Editing a nanobody against toxin HicA

The target, toxin HicA from Nostocales: MSQPDPILAKILAGTSDTAIPFAQLWQLLNRLGFDEQIRGGNYIFTKKDIPEILNLQHKKGKAKAYQVKLVRAAILKYQIGIKNESSL

The starting nanobody, numbered sequentially along its chain: QVQLQESGGGLVQAGGSLRLSCAASGSTSSIFFMGWYRQAPGKEREFVATIFTLGVLEYADSVKGRFTISRDNAKNTVYLQMNSLKPEDTAVYYCAVSLGSGGPDPDKVSYWGQGTQVTVSS

Backbone model:
């Protein structure tokens, strides 16, 4: 049994969108099974059966709030990394 | 290849409201965000509000709580509801579209509208 992912929980809570280090956002997407490509300072994240592409411009330090919101929106819409429970 | 048609600007007294509209047409399938930017005389063009793919919204700090961006996906139209207007909101407002670039910085915009004047008198 793995522990809940604390960065995933923080992002889903929606209360810390200006406080997420970009590296942690990037690492979360990798843990969630997104495929990444790096082009010109952008991380391009795709995943099978998800038509939206998450094009995240690299940021030193903290991610921009819109990047965190895009990741949360994708996770919630497609239930990525969420067990089959209807509590969300 | 994206055409933008703005409307809704005008003159209004401080404390008043205006609603801007922008319809996008042409090759719209790759739009990453749509939004509104403004330029006051003698200043650089600045971000006001955007709506990204997946419905994510961003606002400049100076307009949070007063302005609301929304989108009618069936019409490819974005709206900016501007309430509690102040004289410092006076500017030409530009509709903007980005095709998969990064954040809402003006340098990431792919297509600009022609602009609509908003003037807020005291």
């Amino acid at each position: 049994m793995s522990q809940p992912d604390p960065i995933l929980a923080k992002i889903l809570a929606g209360t810390s969108d200006t406080a997420i280090p970009f590296a942690q956002l990037w690492q979360l997407l990798n843990r969630l099974g997104f495929d990444e490509q790096i082009r010109g300072g952008n991380y391009i994240f795709t995943k099978k059966d998800i038509p939206e592409i998450l094009n995240l411009q690299h940021k030193k330090g903290k991610a921009k709030a819109y990047q965190v919101k895009l990741v949360r929106a994708a996770i919630l819409k497609y239930q990525i990394g969420i067990k089959n429970e209807s509590s969300l | 290849q994206v055409q933008l048609q703005e409307s809704g600007g005008g003159l209004v007294q401080a404390g008043g409201s205006l609603r801007l509209s922008c319809a996008a047409s042409g090759s719209t399938s790759s739009i990453f965000f749509m939004g509104w930017y403004r330029q006051a005389p003698g200043k650089e063009r600045e971000f006001v509000a955007t709506i990204f793919t997946l419905g994510v919204l961003e606002y400049a700090d100076s307009v949070k709580g007063r302005f609301t961006i929304s989108r009618d996906n069936a019409k490819n139209t974005v709206y900016l509801q501007m309430n509690s207007l102040k004289p410092e909101d006076t500017a030409v407002y530009y509709c903007a579209v980005s095709l998969g670039s990064g954040g809402p910085d003006p340098d990431k915009v792919s297509y600009w509208g022609q602009g609509t004047q908003v003037t807020v008198s005291s």

Every structure and binding change here is a computational prediction, not an experimental observation.

1. We begin with Leu54 to Gln and Val56 to Met, in the binder's CDR2 loop. Leu54 rests against the target's Glu52, Ala73 and Ala74, and Val56 against its Lys69 and Leu70. The edits greatly loosen the predicted grip. The variant cannot be placed reliably, but polar glutamine may suit the two alanines poorly, and methionine may crowd their helix. The starting sequence remains our working design.

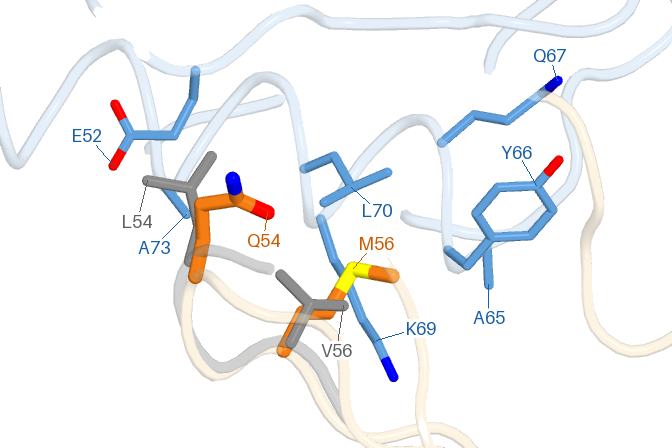
Leu54 to Gln and Val56 to Met on the earlier pose, with old side chains gray, new ones orange, and target residues, including Glu52, Lys69, Leu70 and Ala73, blue. The close-ups each come from a single predicted structure, whose polar contacts are dashed; the text follows the consensus of the predictions, so the two can differ.

2. Next come Leu54 to Arg, Leu57 to Asn and Gly100 to Arg. Leu54 covers the target's alanine pair, Leu57 grazes its Lys69, and Gly100 has no steady partner. Predicted binding is sharply diminished. No clear pose emerges. Burying a charge against the alanines could be costly, though the other edits may contribute.

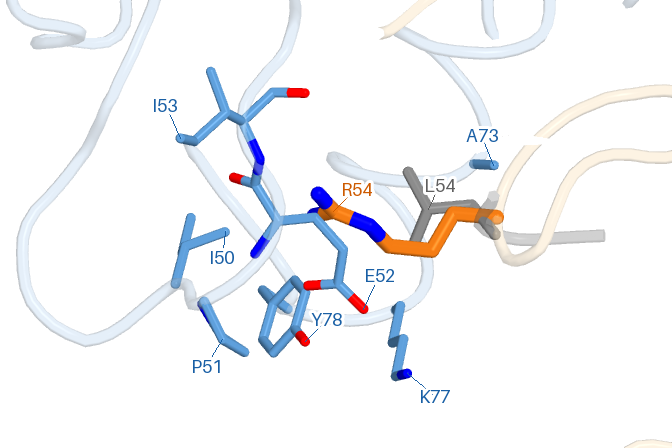
Leu54 to Arg on the earlier pose, near target Glu52, Ala73 and Lys77.

3. Now take Leu54 to Phe, at the same alanine patch, with Glu58 to Asp. Glu58 lies against the target's Tyr66 and forms a salt bridge with its Lys69. This variant is predicted to bind worse. Its contacts are uncertain. Aspartate keeps the charge but shortens the reach, and phenylalanine may be too bulky.

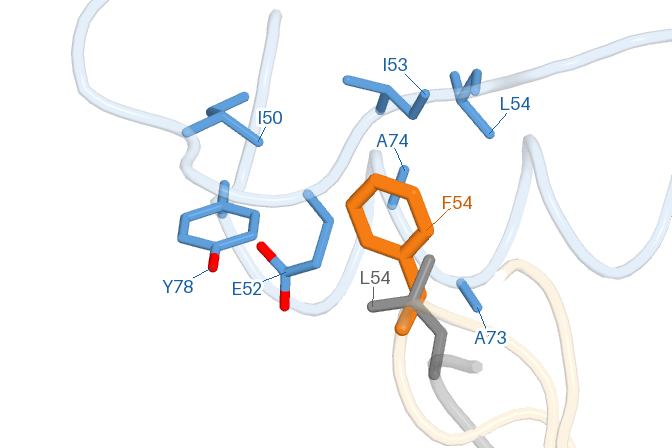
Leu54 to Phe, near target Glu52, Ala73 and Ala74.

4. The binder is altered by Val56 to Phe, Glu58 to Met and Gly103 to Ile. Val56 and Glu58 both meet the target's Lys69, while the Gly103 backbone, in CDR3, hydrogen-bonds to its Tyr66. The modelled grip is much looser, with no dependable pose. Added bulk, lost charge or a stiffer loop could each be responsible.

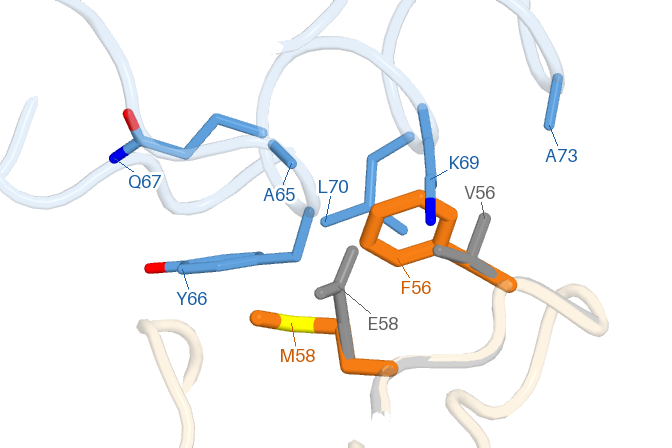
Val56 to Phe and Glu58 to Met on the earlier pose, near target Tyr66, Lys69 and Leu70.

5. Consider Phe32 to Ala with Glu58 to Lys. Phe32, in CDR1, touches the target's Leu70, and Glu58 pairs with its Lys69. Computed binding is greatly diminished, and the placement is unresolved. Plausibly, alanine leaves Leu70 less covered, while the new lysine repels the target's own.

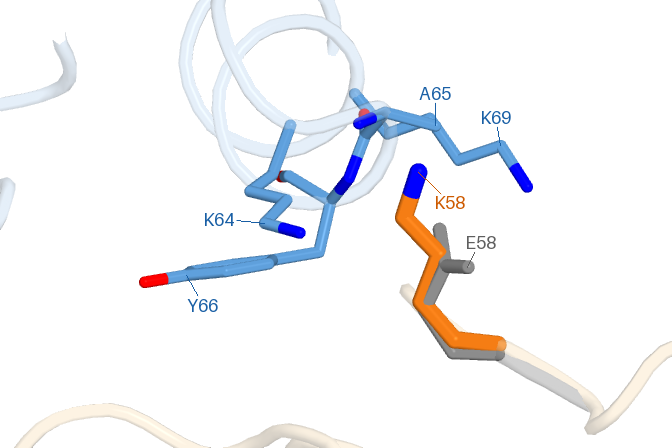
Glu58 to Lys on the earlier pose, near target Tyr66 and Lys69.

6. Here we have Leu57 to Ile and Gly102 to Thr. Leu57 only brushes the target's Lys69, and Gly102 its Gln57 and Tyr66. The variant is expected to bind about equally well. Ile57 stays marginal, while Thr102 meets the target's Asn55 and Gln57, hydrogen-bonding to the latter. That bond may merely replace one with water. Neither edit is kept.

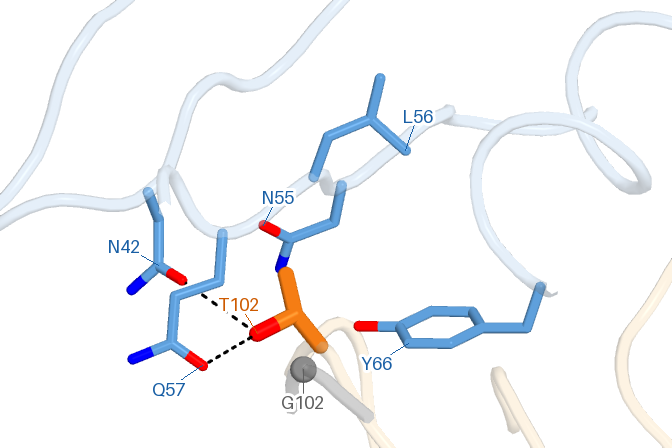
Gly102 to Thr, near target Asn55, Gln57 and Tyr66.

7. The binder receives Val56 to Ala and Gly100 to Asp. Val56 sits against the target's Lys69 and Leu70, whereas Gly100 makes no lasting contact. The predicted grip loosens greatly. There is no trustworthy pose, but alanine may leave a nonpolar gap, and aspartate may disturb the shape of CDR3.

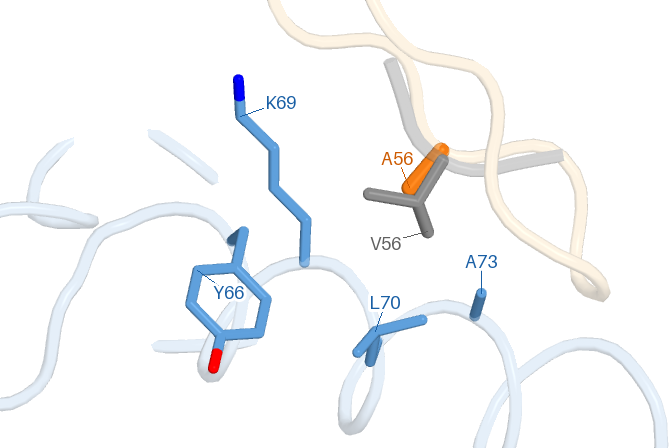
Val56 to Ala, near target Lys69 and Leu70.

8. Next are Phe52 to Tyr and Pro104 to Gln. Both original residues touch the target's Tyr66, and Phe52 also reaches its Leu70. Predicted binding is roughly preserved. Tyr52 keeps both contacts, presumably because it keeps the ring. Gln104 has no steady partner, binder Phe32 gains target Asn55, and binder Glu58 loses its salt bridge, so that bridge seems dispensable in this setting. The working design is unchanged.

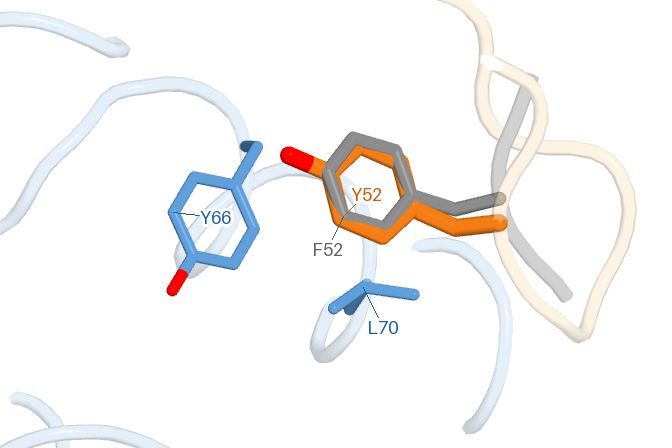
Phe52 to Tyr, near target Tyr66 and Leu70.

9. Phe52 to Tyr returns, now with Leu54 to Ala. Phe52 meets the target's Tyr66 and Leu70, and Leu54 its Glu52 and alanine pair. This variant is predicted to bind far worse, and finds no definite position. Since tyrosine is tolerated in the previous variant, suspicion falls on Ala54, probably too small to cover the patch.

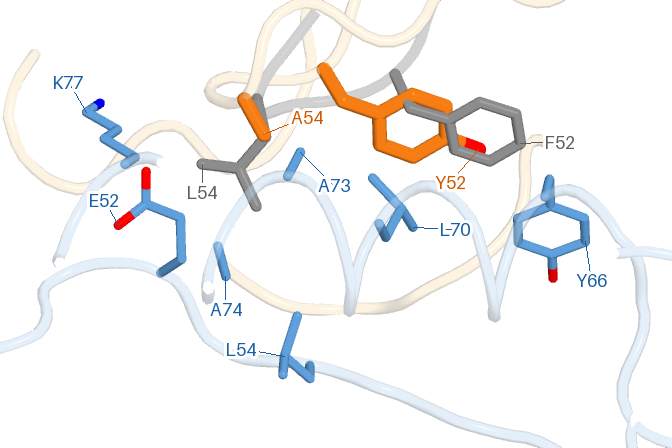
Leu54 to Ala and Phe52 to Tyr, near target Tyr66, Leu70, Ala73 and Ala74.

10. The binder is altered by Phe52 to Gly and Glu58 to Phe. Both original side chains lie against the target's Tyr66. The computed grip is greatly loosened, leaving the contacts unclear. Glycine removes a broad nonpolar surface, and a ring at position 58 probably replaces neither that surface nor glutamate's polar interactions.

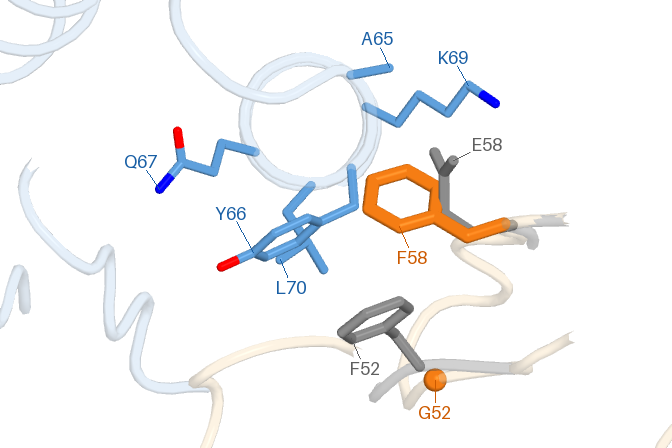
Glu58 to Phe and Phe52 to Gly on the earlier pose, near target Tyr66, Lys69 and Leu70.

11. Take Leu54 to Trp with Val56 to Ala. Between them, the old residues cover the target's Lys69, Leu70, Ala73 and Ala74. Modelled binding is heavily diminished, with no settled pose. Enlarging one side chain apparently cannot make up for shrinking its neighbour, although Ala56, also present in variant 7, might alone explain the loss.

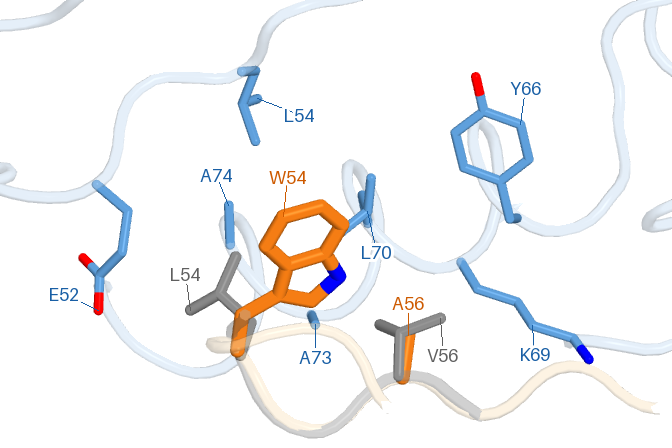
Leu54 to Trp and Val56 to Ala on the earlier pose, near target Lys69, Leu70, Ala73 and Ala74.

12. Now come Thr53 to Ile and Gly103 to Glu. Thr53 skims the target's Glu52 and Leu70, and the Gly103 backbone bonds to its Tyr66. The variant is predicted to bind better and becomes the working design. Ile53 now presses against both target residues that threonine skimmed. Glu103 lies along the target's Gln57 and Tyr66, hydrogen-bonds to Tyr66 and forms a salt bridge with its Lys59. Fuller nonpolar contact, the new charge pair or both could explain the gain.

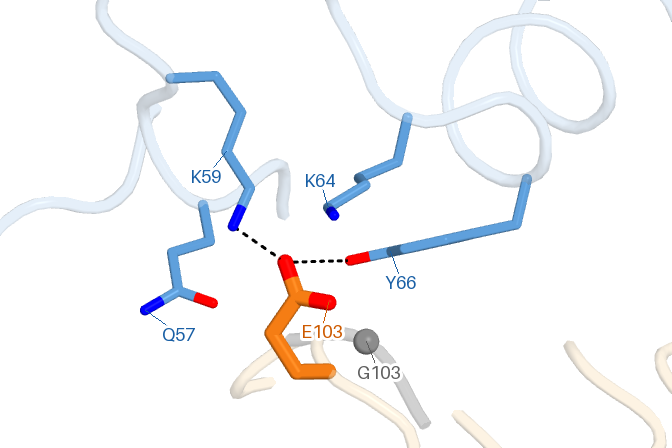
Gly103 to Glu, near target Gln57, Lys59 and Tyr66.

13. This binder is altered by Phe52 to Ile, Glu58 to Asp and Lys108 to Arg. Phe52 and Glu58 touch the target's Tyr66, Glu58 pairs with its Lys69, and Lys108 grazes its Gln57. The predicted grip is much looser, and the arrangement is uncertain. Although every charge is conserved, losing the flat ring and shortening the acid may spoil the fit around Tyr66.

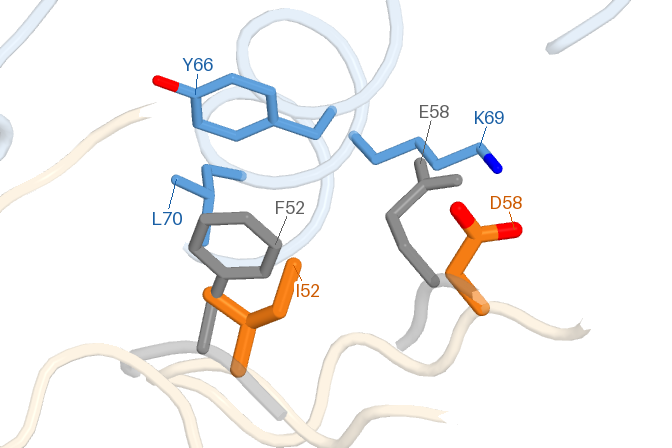
Phe52 to Ile and Glu58 to Asp, near target Tyr66, Lys69 and Leu70.

14. Next are Glu103 to Gly and Lys108 to Gln. Glu103 engages the target's Gln57, Lys59 and Tyr66, while Lys108 hardly reaches Gln57. Predicted binding is enhanced, and both edits are carried forward. Gly103 regains its backbone bond to Tyr66, Gln108 hydrogen-bonds to Gln57, and binder Pro104 loses its Tyr66 contact. A neutral amide may suit this lysine-bearing region better than another positive charge. The Glu103 salt bridge appears unnecessary here.

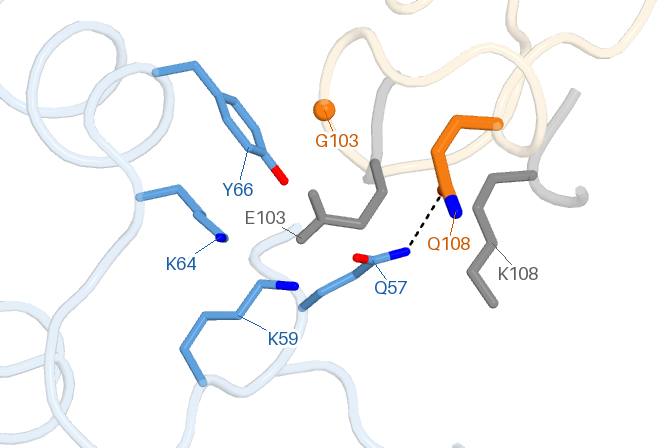
Glu103 to Gly and Lys108 to Gln, near target Gln57, Lys59 and Tyr66.

15. Consider Ser29 to Phe, Ser30 to Asn and Leu99 to Ile, at positions with no steady target contact. The variant is predicted to bind better, and all three edits join the working design. The new residues make no steady contact either. Elsewhere, binder Phe52 regains target Leu70 and Pro104 regains target Tyr66, while Phe32 loses Tyr66 and binder Ser101 loses hydrogen bonds to target Asn42 and Tyr66. The loops may have shifted, but the contacts do not explain the gain.

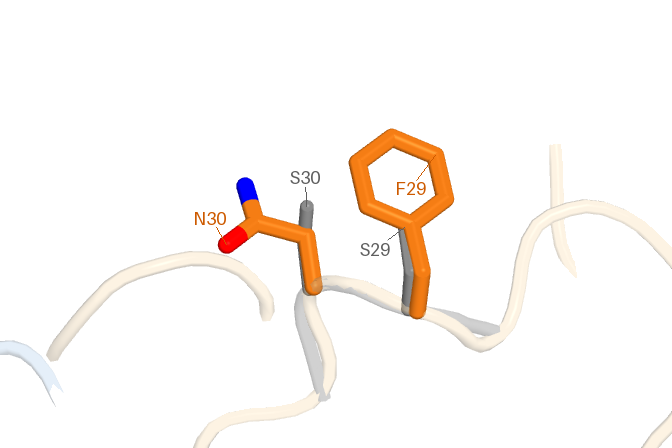
Ser29 to Phe and Ser30 to Asn, with no target residue close enough to draw.

16. The binder receives Leu54 to Ile, Gly100 to Leu and Gly103 to Leu. Leu54 still covers the alanine patch, and the glycines lightly touch the target's Asn55 and Tyr66, respectively. The modelled grip loosens sharply, with no reliable placement. Isoleucine's different branching may fit poorly, or the leucines may crowd CDR3.

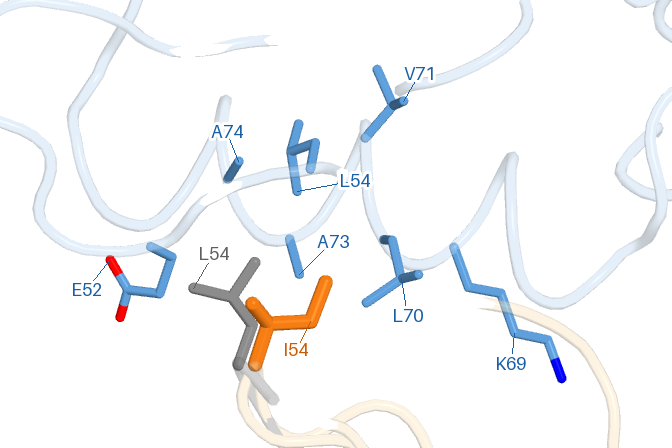
Leu54 to Ile on the earlier pose, near target Glu52, Ala73 and Ala74.

17. Here we have Leu54 to Phe and Gly103 to Met. Leu54 meets the target's Glu52, Ala73 and Ala74, and Gly103 brushes its Tyr66. Computed binding is greatly diminished. Yet Phe54 keeps leucine's partners and adds target Lys77, while Met103 contacts target Lys59, Lys64 and Tyr66, with a backbone bond to Tyr66. Meanwhile, binder Ile53 loses target Leu70, and binder Leu57 its backbone bond to target Lys69. The extra bulk may lever CDR2 out of position.

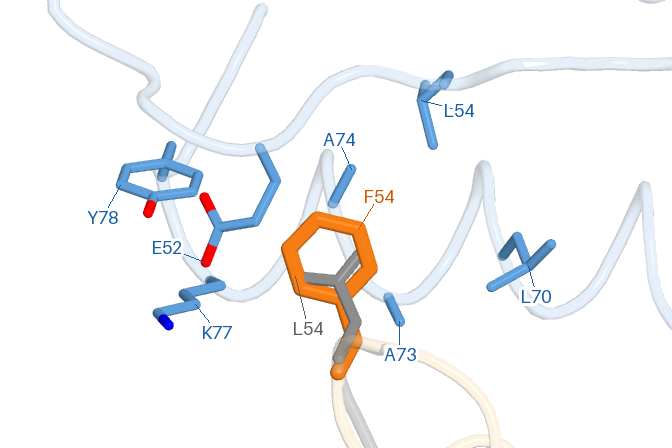
Leu54 to Phe, near target Glu52, Ala73, Ala74 and Lys77.

18. Now take Glu58 to Phe and Gly103 to Phe. Glu58 lies against the target's Tyr66 and Lys69, bonding to the backbone of the first and pairing with the charge of the second. Gly103 just grazes Tyr66. The variant is predicted to bind far worse and is set aside. Its pose is unresolved, but phenylalanine can make neither polar interaction, and two added rings may crowd Tyr66.

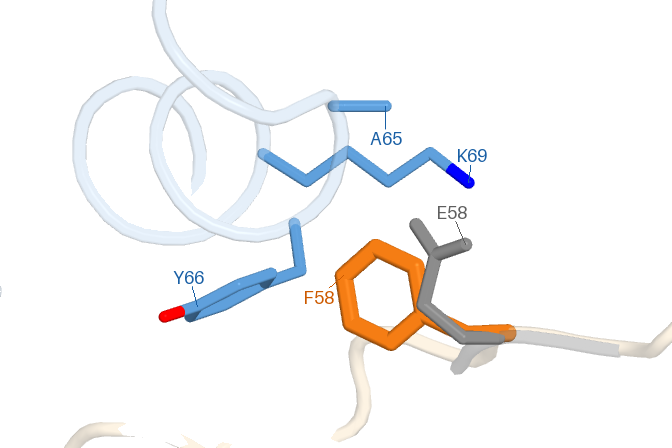
Glu58 to Phe on the earlier pose, near target Ala65, Tyr66 and Lys69.

The best design is variant 15, predicted to bind far better than the start, in a confidently modelled complex. It carries Ser29 to Phe, Ser30 to Asn, Thr53 to Ile, Leu99 to Ile and Lys108 to Gln.

Its sequence: QVQLQESGGGLVQAGGSLRLSCAASGSTFNIFFMGWYRQAPGKEREFVATIFILGVLEYADSVKGRFTISRDNAKNTVYLQMNSLKPEDTAVYYCAVSIGSGGPDPDQVSYWGQGTQVTVSS

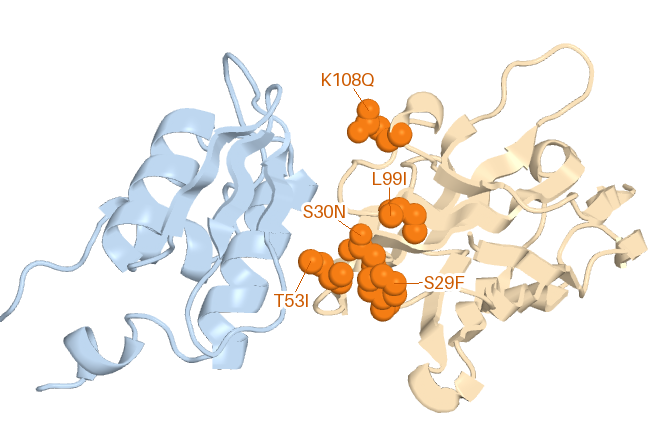
The whole final complex, with the target pale blue, the binder pale orange and side chains that differ from the start as orange spheres.

So what does HicA want from a binder? The predictions favor a closely fitted, mostly nonpolar surface against its helix from Tyr66 to Ala74, supplied chiefly by CDR2. On the binder, that means Phe32 and an aromatic residue at 52 against target Leu70, with the latter also meeting Tyr66. It means leucine at 54 over the alanine pair, compact valine at 56, and probably isoleucine at 53. Position 58 favors glutamate, which reaches both target Tyr66 and Lys69. Glutamine at 108 and the edits at 29, 30 and 99 accompany predicted gains, though none is a main contact in the final complex.

The predictions argue against resizing or adding polarity at 54, resizing 56, removing the ring at 52, replacing Glu58, or putting large nonpolar residues at 103. Because the edits always come in groups, each of these preferences is an inference. Together they favor preserving the fit along the helix over simply adding contacts.